Nanobody design against a Type II methyltransferase

Target sequence: MNREEVKDSVLLGDSLEIMRRIDDCIYDLIFLDPPYYLQMTPKRLKRWNNRSVPQTVREYWDAFPSFEAYDSFISSVLKEAKRLMSDTSTIWAIGTYHNIFRIGKIMQDMGFWILNDVVWIKTNPMPNWLGVRFTNSTETLIWATKGKEQKNYTYNRNLAKEFGLGKTANNVWVMKTSRGNERVRDENRKSVHPAQKPLELMKRIILSSTKEGDLILDPFAGVGTTGVAASMLGRNFTLIEKDPVYYRAMLSRFSRFGIRYTEKI

Starting nanobody, numbered sequentially like the target: QVQLVESGGGLVQAGGSLRLSCAASGSVSTITRVGWYRQAPGKERELVAAINRGSGDTYYADSVKGRFTISRDNAKNTVYLQMNSLKPEDTAVYYCAANTMFDVDPYWGQGTQVTVSS

Structure prediction before any mutation:
């Protein structure tokens, strides 16, 4: 599939299978919010008495049998992402302490050139259920070019200084998690996706690192926040989601926001 | 901050036309998209048409395609909704809304009444 075939397109299916069908060097930005490896055992989950278990733990806790399996998956995704990146593009990856250190190491080993880490400070973090650790109040982003030999990439400094702590172009972003009317909900008013990223986060990424008309890939699209932000900001998107529930919720969201797209097979 | 003022509403007979205007003031350079919404009595507010300020790309709800045209005059910071072949079911309060670069929530005007008599 060429650039015009995947422009403003949504695809239901496996990320790696679909990415391999896309032509080289067509994306101006890639955003990766991959599944993360939760380091919890079934026995530890059963000891979680009458407390709420986070929905991400219930849905993803056994997705990868080992760190080696996780690293193999991440390496495969990053290999395809590197092939899909243009010579002026950048890539963003987001994660928590569960996975971000492995993603960063793999990116460096593969020759990605890390420009920044960016720390998202959550003003409304999830409570510490057991009280034996610090409250997890951050998520970490990695921003990179595909190699140190890359001479050009988009960085909109004047816009970026609106995002940093104290209104400077620093790497500390303070914002809330998605909640209230922003959250995508089903007909029973329940959240559809366990880890929906806030629209503000995606707007900051897109405004700081792309130009109007640029093409953005999100291969783990969830309920499509990247597509909403891209469309509102005059950018184009390719979104891949394998879960048909999240995919249908994304399409409904796009209708409500008047977002033009094509479904591709 | 952005302020929006709608005008051009009124009473019109079925098959008639109206042109709504949405004038923006304040931090108008931050506006990325302007939309027209409508709310009929007892119904939820719905998106009718939208235009991207940079690209000029447009969106229309199926119920108004071919009858309504959204346009912009960037020099006047004004967005228009030309409503042709009006039907009684187009009767609603019409709201202008602007999305911006830095704000999550849109800015809203106060609305203008459109009434289409049979």
């Amino acid at each position: 599939m060429n650039r015009e075939e995947v422009k403003d397109s949504v695809l239901l299916g496996d990320s790696l299978e679909i990415m391999r069908r896309i032509d080289d060097c067509i994306y101006d930005l890639i955003f990766l919010d991959p599944p993360y490896y939760l380091q919890m055992t079934p026995k530890r989950l059963k000891r979680w008495n009458n407390r709420s278990v986070p929905q991400t733990v219930r849905e993803y806790w056994d997705a990868f049998p080992s760190f080696e399996a996780y690293d193999s998956f991440i390496s495969s995704v990053l290999k395809e992402a590197k092939r899909l990146m243009s010579d002026t593009s950048t890539i963003w990856a987001i994660g928590t302490y569960h996975n971000i250190f492995r993603i960063g190491k793999i990116m460096q080993d593969m020759g990605f050139w890390i420009l920044n880490d960016v720390v998202w400070i959550k003003t409304n973090p999830m409570p510490n259920w057991l009280g034996v650790r610090f409250t997890n109040s951050t998520e970490t982003l990695i921003w990179a070019t595909k190699g140190k030999e890359q001479k050009n990439y988009t960085y909109n400094r004047n816009l970026a200084k609106e995002f940093g702590l104290g209104k400077t172009a620093n790497n500390v972003w303070v914002m809330k998690t998605s909640r209230g009317n922003e959250r995508v909900r089903d007909e029973n008013r329940k959240s559809v996706h366990p880890a929906q990223k806030p629209l503000e986060l995606m707007k900051r990424i897109i405004l700081s690192s792309t130009k109007e008309g640029d093409l953005i890939l999100d291969p783990f699209a969830g309920v499509g926040t990247t597509g909403v932000a891209a469309s509102m900001l005059g950018r184009n998107f390719t979104l891949i989601e394998k879960d048909p529930v999240y995919y249908r919720a994304m399409l409904s969201r796009f209708s409500r926001f008047g977002i033009r797209y094509t479904e591709k097979i | 901050q952005v302020q929006l003022v709608e005008s051009g509403g009124g009473l019109v007979q079925a098959g008639g036309s109206l042109r709504l205007s949405c004038a923006a003031s304040g931090s108008v350079s931050t506006i990325t998209r302007v939309g027209w919404y409508r709310q009929a009595p007892g119904k939820e507010r719905e998106l009718v048409a939208a235009i991207n300020r940079g690209s000029g790309d447009t969106y229309y709800a199926d119920s108004v395609k071919g009858r309504f045209t959204i346009s912009r005059d960037n020099a006047k910071n004004t967005v228009y909704l030309q409503m042709n072949s009006l039907k009684p079911e187009d009767t609603a309060v019409y709201y202008c809304a602007a999305n911006t670069m830095f704000d999550v929530d849109p800015y809203w005007g106060q609305g203008t009444q459109v009434t289409v008599s049979s």

All structures and outcomes described here were computed, with each effect resting on a prediction of the interface rather than a measurement.

Trial 1. Y59S and T100Q were made in the starting nanobody, the initial template (the best design so far). Its Tyr59, in CDR2, rested against target Gly258, and the backbone of Thr100, in CDR3, hydrogen-bonded to target Lys203. In the model, the pair appeared to leave the nanobody much worse at binding. No reliable bound arrangement emerged. Serine lacks the flat ring that can cover a glycine, a plausible cost, although glutamine could also have been responsible.

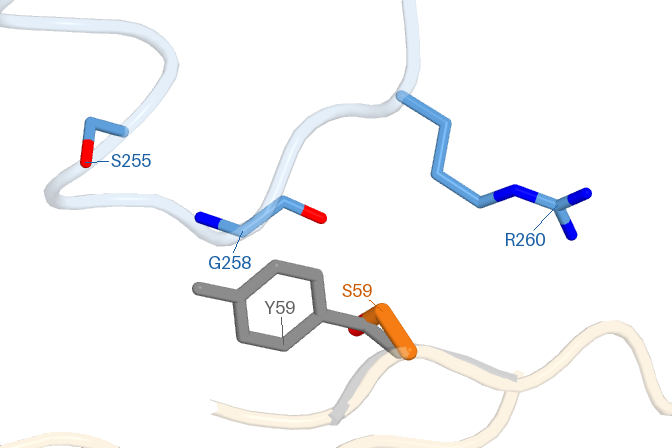
Y59S overlaid on the template's pose near target Ser255, Gly258 and Arg260, with the old side chain gray, the new one orange and target residues blue. Only one of the repeated predictions is pictured each time, with dashes for its possible hydrogen bonds; the description keeps to bonds found in a majority of the models.

Trial 2. N52Q, N99L and F102R came together. In the template, Asn52 of CDR2 grazed target Ser231, while in CDR3 Asn99 lay against target Met232 and Phe102 against target Leu159, Glu162 and Phe163. The combination was a large predicted loss for binding, and the model could not place the variant with confidence. Arginine might have suited the glutamate, but it probably made a poor partner for the leucine and phenylalanine beside it. The three effects could not be separated.

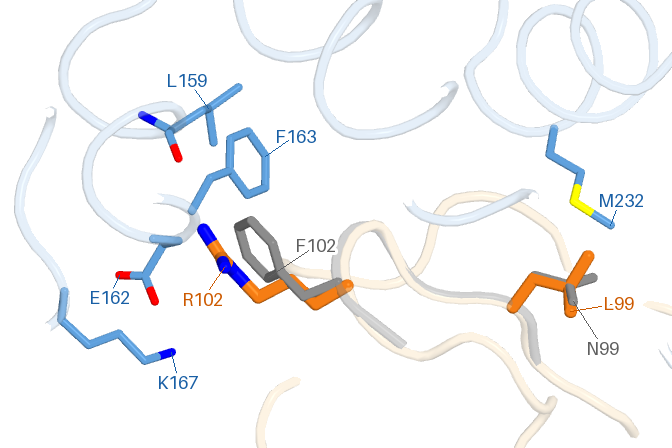
F102R and N99L overlaid on the template's pose, with target Leu159, Glu162, Phe163, Lys167 and Met232.

Trial 3. R33S replaced the CDR1 arginine that hydrogen-bonded to the backbone of target Phe257 and Gly258, and F102Y added a hydroxyl to the ring beside target Leu159 and Phe163. Predicted affinity fell steeply, and the binding position became uncertain. Serine was probably too short to reach that backbone, and the added hydroxyl may have been awkward among nonpolar neighbours.

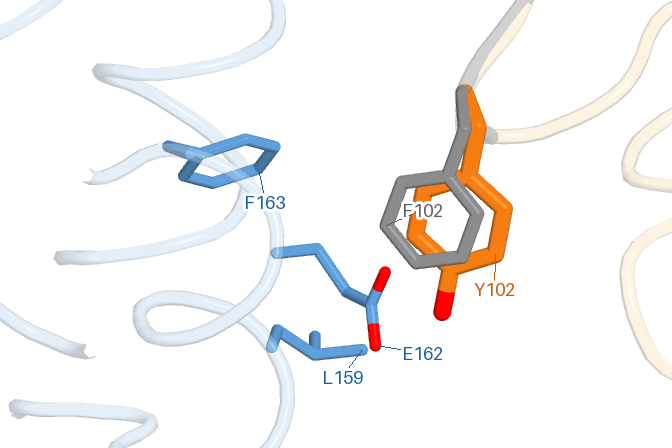
F102Y overlaid on the template's pose beside target Leu159, Glu162 and Phe163.

Trial 4. N52H altered the residue brushing target Ser231, and T100E the one whose backbone bonded to target Lys203. Together they rendered the modelled nanobody far less sticky toward the target, with no dependable complex to inspect. An acid near a lysine can look attractive, but the existing bond used the main chain, so a glutamate side chain would not necessarily have helped. Either larger residue may have crowded the interface.

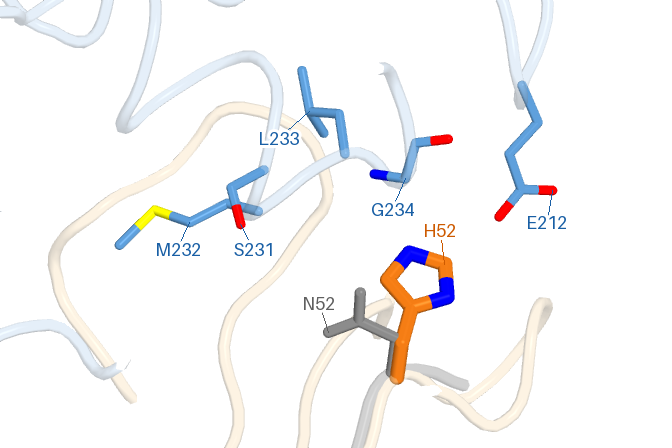
N52H overlaid on the template's pose near target Glu212 and Ser231 through Gly234.

Trial 5. T58A, T100G and F102L each shrank a side chain. Thr58 in CDR2 had only skimmed target Arg260, Thr100 bonded to target Lys203, and Phe102 covered the patch around target Phe163. With these changes, the nanobody was expected to bind less avidly. Ala58 still skimmed Arg260 and Gly100 kept the backbone bond. Leu102 stayed on Glu162 and Phe163 but no longer reached Leu159, so reduced nonpolar coverage was a possible cause.

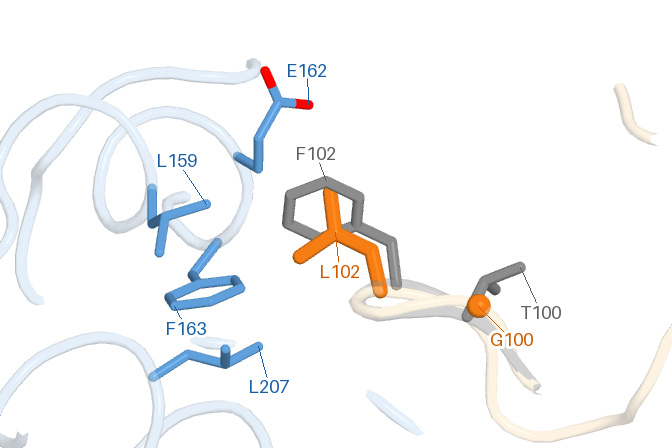
F102L and T100G with target Leu159, Glu162, Phe163 and Leu207.

Trial 6. Y59S was paired with F102D, removing the rings that lay on target Gly258 and on the target's Leu159, Glu162 and Phe163 patch. The variant behaved in the prediction as a severely compromised binder and had no convincing placement. Aspartate would have brought negative charge next to Glu162 while covering little nonpolar surface, though the loss of Tyr59 may have mattered as much.

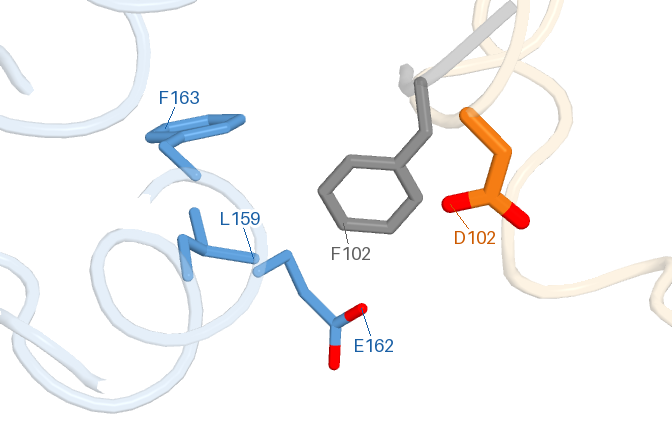
F102D overlaid on the template's pose beside target Leu159, Glu162 and Phe163.

Trial 7. G54M, M101Y and V104K enlarged three residues. Gly54 in CDR2 lightly touched target Glu212, while CDR3 residues Met101 and Val104 sat against target Leu207 and Glu200, respectively. The set appeared to make modelled binding much worse, and no trustworthy contacts could be read. A rigid tyrosine may have fitted less easily than flexible methionine, and any attraction between the new lysine and Glu200 evidently did not rescue the combination. The starting design remained the template.

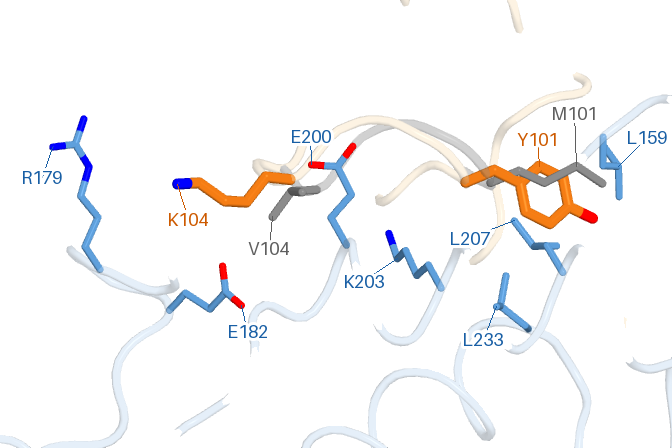
M101Y and V104K among target Leu159, Glu182, Glu200, Lys203, Leu207 and Leu233.

Trial 8. T30R changed a CDR1 threonine with no consistent target contact, and T100G removed the side chain from the residue bonded to target Lys203. The pair was a predicted gain for binding. Arg30 formed a salt bridge with target Glu162, Gly100 preserved the backbone bond, and the nanobody's Phe102 now also reached target Leu207. Arginine's length and charge probably supplied a new anchor, while glycine may have let CDR3 settle closer. Since T100G had also featured in the weaker variant of trial 5, it did not guarantee a benefit. Both changes entered the template.

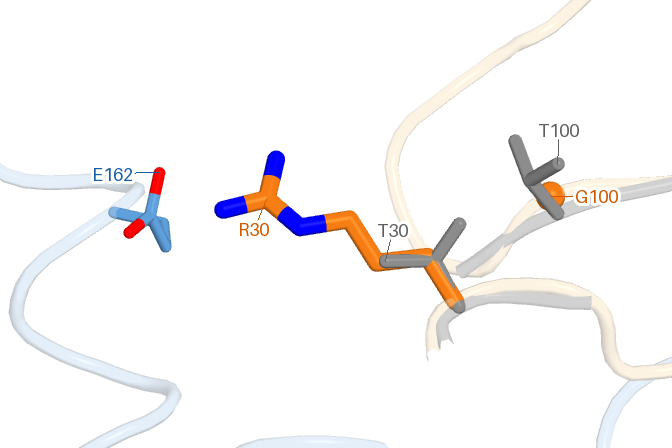
T100G and T30R, with target Glu162.

Trial 9. G54S and Y59W modified CDR2, where Gly54 grazed target Glu212 and Tyr59 rested on target Gly258. Computed affinity for the target rose. Ser54 hydrogen-bonded to Glu212, and Trp59 extended across both Gly258 and Arg260. Elsewhere, the nanobody's Asp57 formed a salt bridge with target Arg260, and its Met101 reached target Leu159. A small hydroxyl donor likely suited the glutamate, and the broader indole likely covered more of the target loop. Both changes were carried forward, with their individual contributions unresolved.

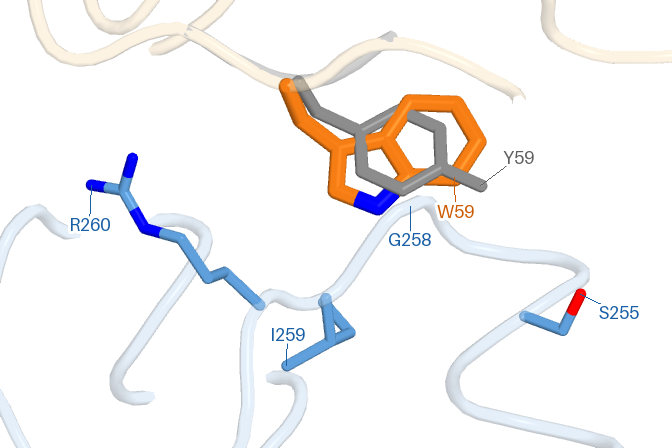
Y59W with target Ser255, Gly258, Ile259 and Arg260.

Trial 10. S55N, N99D and D103R followed. Ser55 in CDR2 had no persistent partner, Asn99 lay on target Met232, and the backbone of Asp103 in CDR3 bonded to target Lys203. These changes made the nanobody stickier toward the target in the model. Asn55 just reached target Gly234, while Asp99 and Arg103 kept their predecessors' contacts. Trp59 gained target Ile259, but the Asp57 salt bridge disappeared, as did packing of Met101 on target Leu159 and of Arg33 on target Met232. The contacts did not clearly explain the result, although replacing an acid with a base near target Glu182 and Glu200 may have helped. All three changes joined the template.

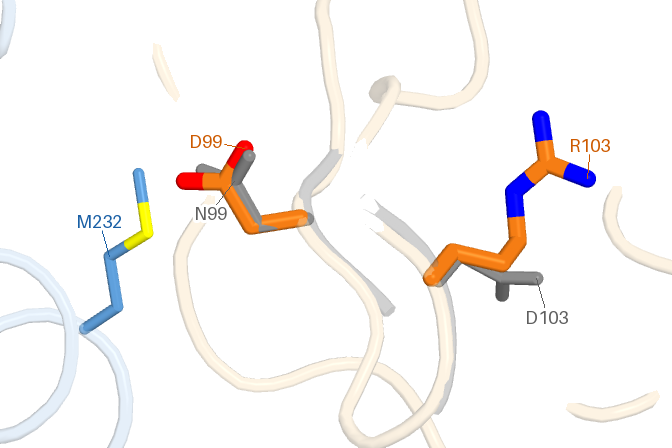
D103R and N99D, with target Met232.

Trial 11. N52T and W59F were tried in CDR2. Asn52 lightly touched the target stretch from Ser231 to Gly234, and Trp59 by now spanned target Ser255, Gly258, Ile259 and Arg260. The variant was expected to bind far less avidly. Thr52 brushed only Ser231 and Gly234, Phe59 retained only Gly258, and Ser54 lost its bond to target Glu212. Asp57 regained its salt bridge with target Arg260, without rescuing the design. The smaller ring probably left too much of the loop uncovered, and threonine may have shifted CDR2.

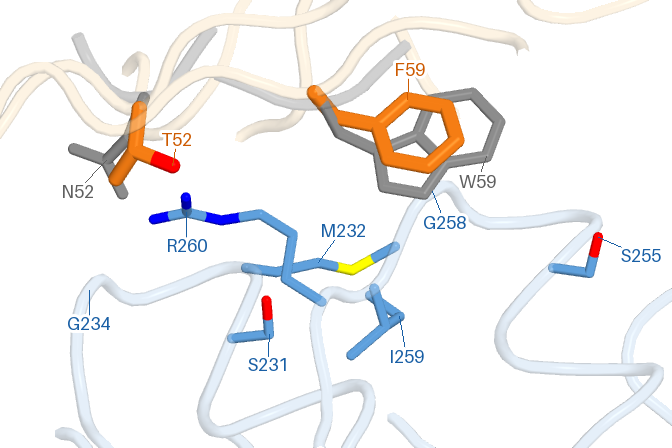
W59F and N52T with target Ser231, Met232, Gly234, Ser255 and Gly258 through Arg260.

Trial 12. W59K replaced the indole lying across target Ser255 and Gly258 through Arg260, and G100W put a large ring on the residue whose backbone bonded to target Lys203. The variant was predicted to be a badly weakened binder, and the model found no settled way to dock it. Lysine offered no flat surface and may have been repelled by Arg260. Tryptophan at position 100 may have lacked room, consistent with the earlier glutamine and glutamate variants.

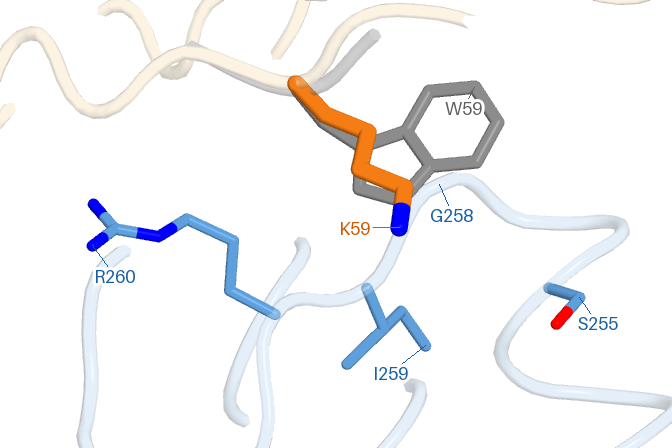
W59K overlaid on the template's pose near target Ser255, Gly258, Ile259 and Arg260.

Trial 13. N52F changed the asparagine skirting target Ser231 through Gly234, and M101E the methionine against target Leu207. The pair appeared to leave predicted binding much poorer. Glu101 still lay on Leu207, presumably an unfavourable place for a charge, and Phe52 only grazed target Ser231, Met232 and Gly258. The nanobody also lost the Arg33 bond to target Gly258, the Ser54 bond to target Glu212 and the Trp59 contact with target Ile259, suggesting that the bulky ring had displaced its neighbours.

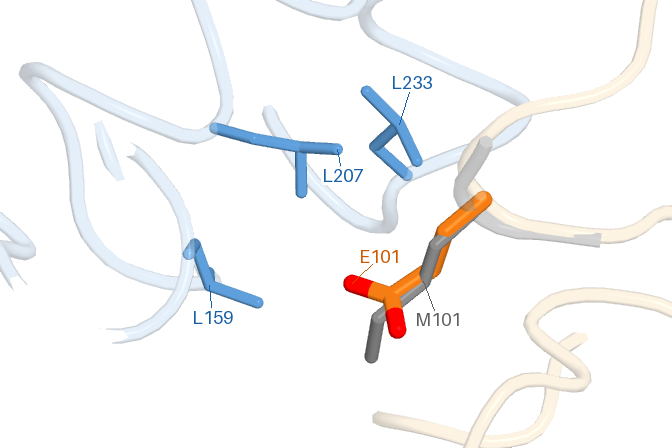
M101E with target Leu159, Leu207 and Leu233.

Trial 14. R33K and F102Y were both conservative changes. Arg33 bonded to the backbone of target Phe257 and Gly258, and Phe102 lay against target Glu162, Phe163 and Leu207. The combination was a large loss for computed binding. Lys33 kept the Gly258 bond and added one to target Ser231, but lost Phe257. Tyr102 retained its ring contacts, yet the salt bridge from Arg30 to target Glu162 disappeared. Lysine probably could not reproduce arginine's spread of hydrogen bonds, and the hydroxyl may have disturbed Glu162. As in trial 3, the effects of the two positions were inseparable.

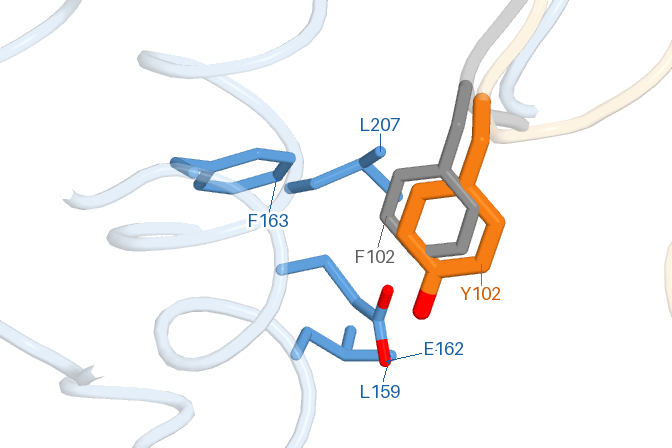
F102Y with target Leu159, Glu162, Phe163 and Leu207.

The best design overall came from trial 10 and carried T30R, G54S, S55N, Y59W, N99D, T100G and D103R. It was predicted to bind far better than the starting nanobody, with a confidently modelled interface.

Final sequence: QVQLVESGGGLVQAGGSLRLSCAASGSVSRITRVGWYRQAPGKERELVAAINRSNGDTWYADSVKGRFTISRDNAKNTVYLQMNSLKPEDTAVYYCAADGMFRVDPYWGQGTQVTVSS

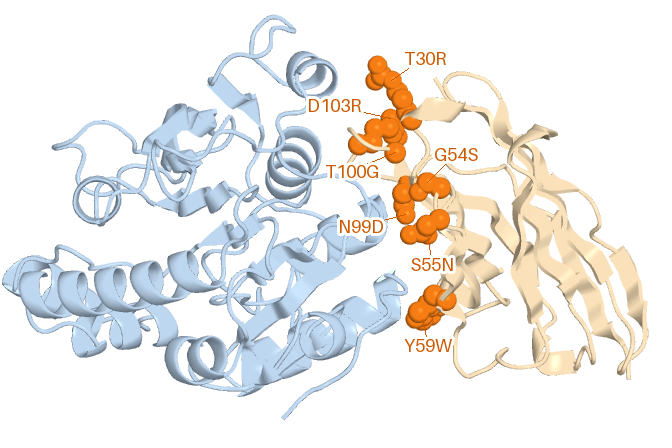
The whole final complex, with the target pale blue, the nanobody pale orange and side chains differing from the start as orange spheres.

Against this target, the predictions favoured nonpolar CDR3 side chains on the helical surface: Phe102 on target Glu162, Phe163 and Leu207, Met101 on target Leu207, and Val104 against target Glu182 and Glu200. Target Lys203 was held by the backbone at positions 100 and 103, where glycine and arginine served in the best design. CDR1 supplied Arg30 for target Glu162, Thr32 for the target's Met232 backbone and Leu233, and Arg33 for the backbone of target Phe257 and Gly258. In CDR2, the predictions favoured a small donor, Ser54, for target Glu212 and a broad aromatic, Trp59, over target Ser255 and Gly258 through Arg260. Binder Thr58 on target Arg260, Asp99 on target Met232 and framework Leu47 on target Phe257 completed the interface.

The predictions disfavoured designs that shrank the ring at binder position 59, enlarged position 100, put charge at 101 or 102, or replaced Arg33, Asn52 or Phe102, even with similar residues. Every trial combined changes, so these preferences remained inferences rather than isolated effects.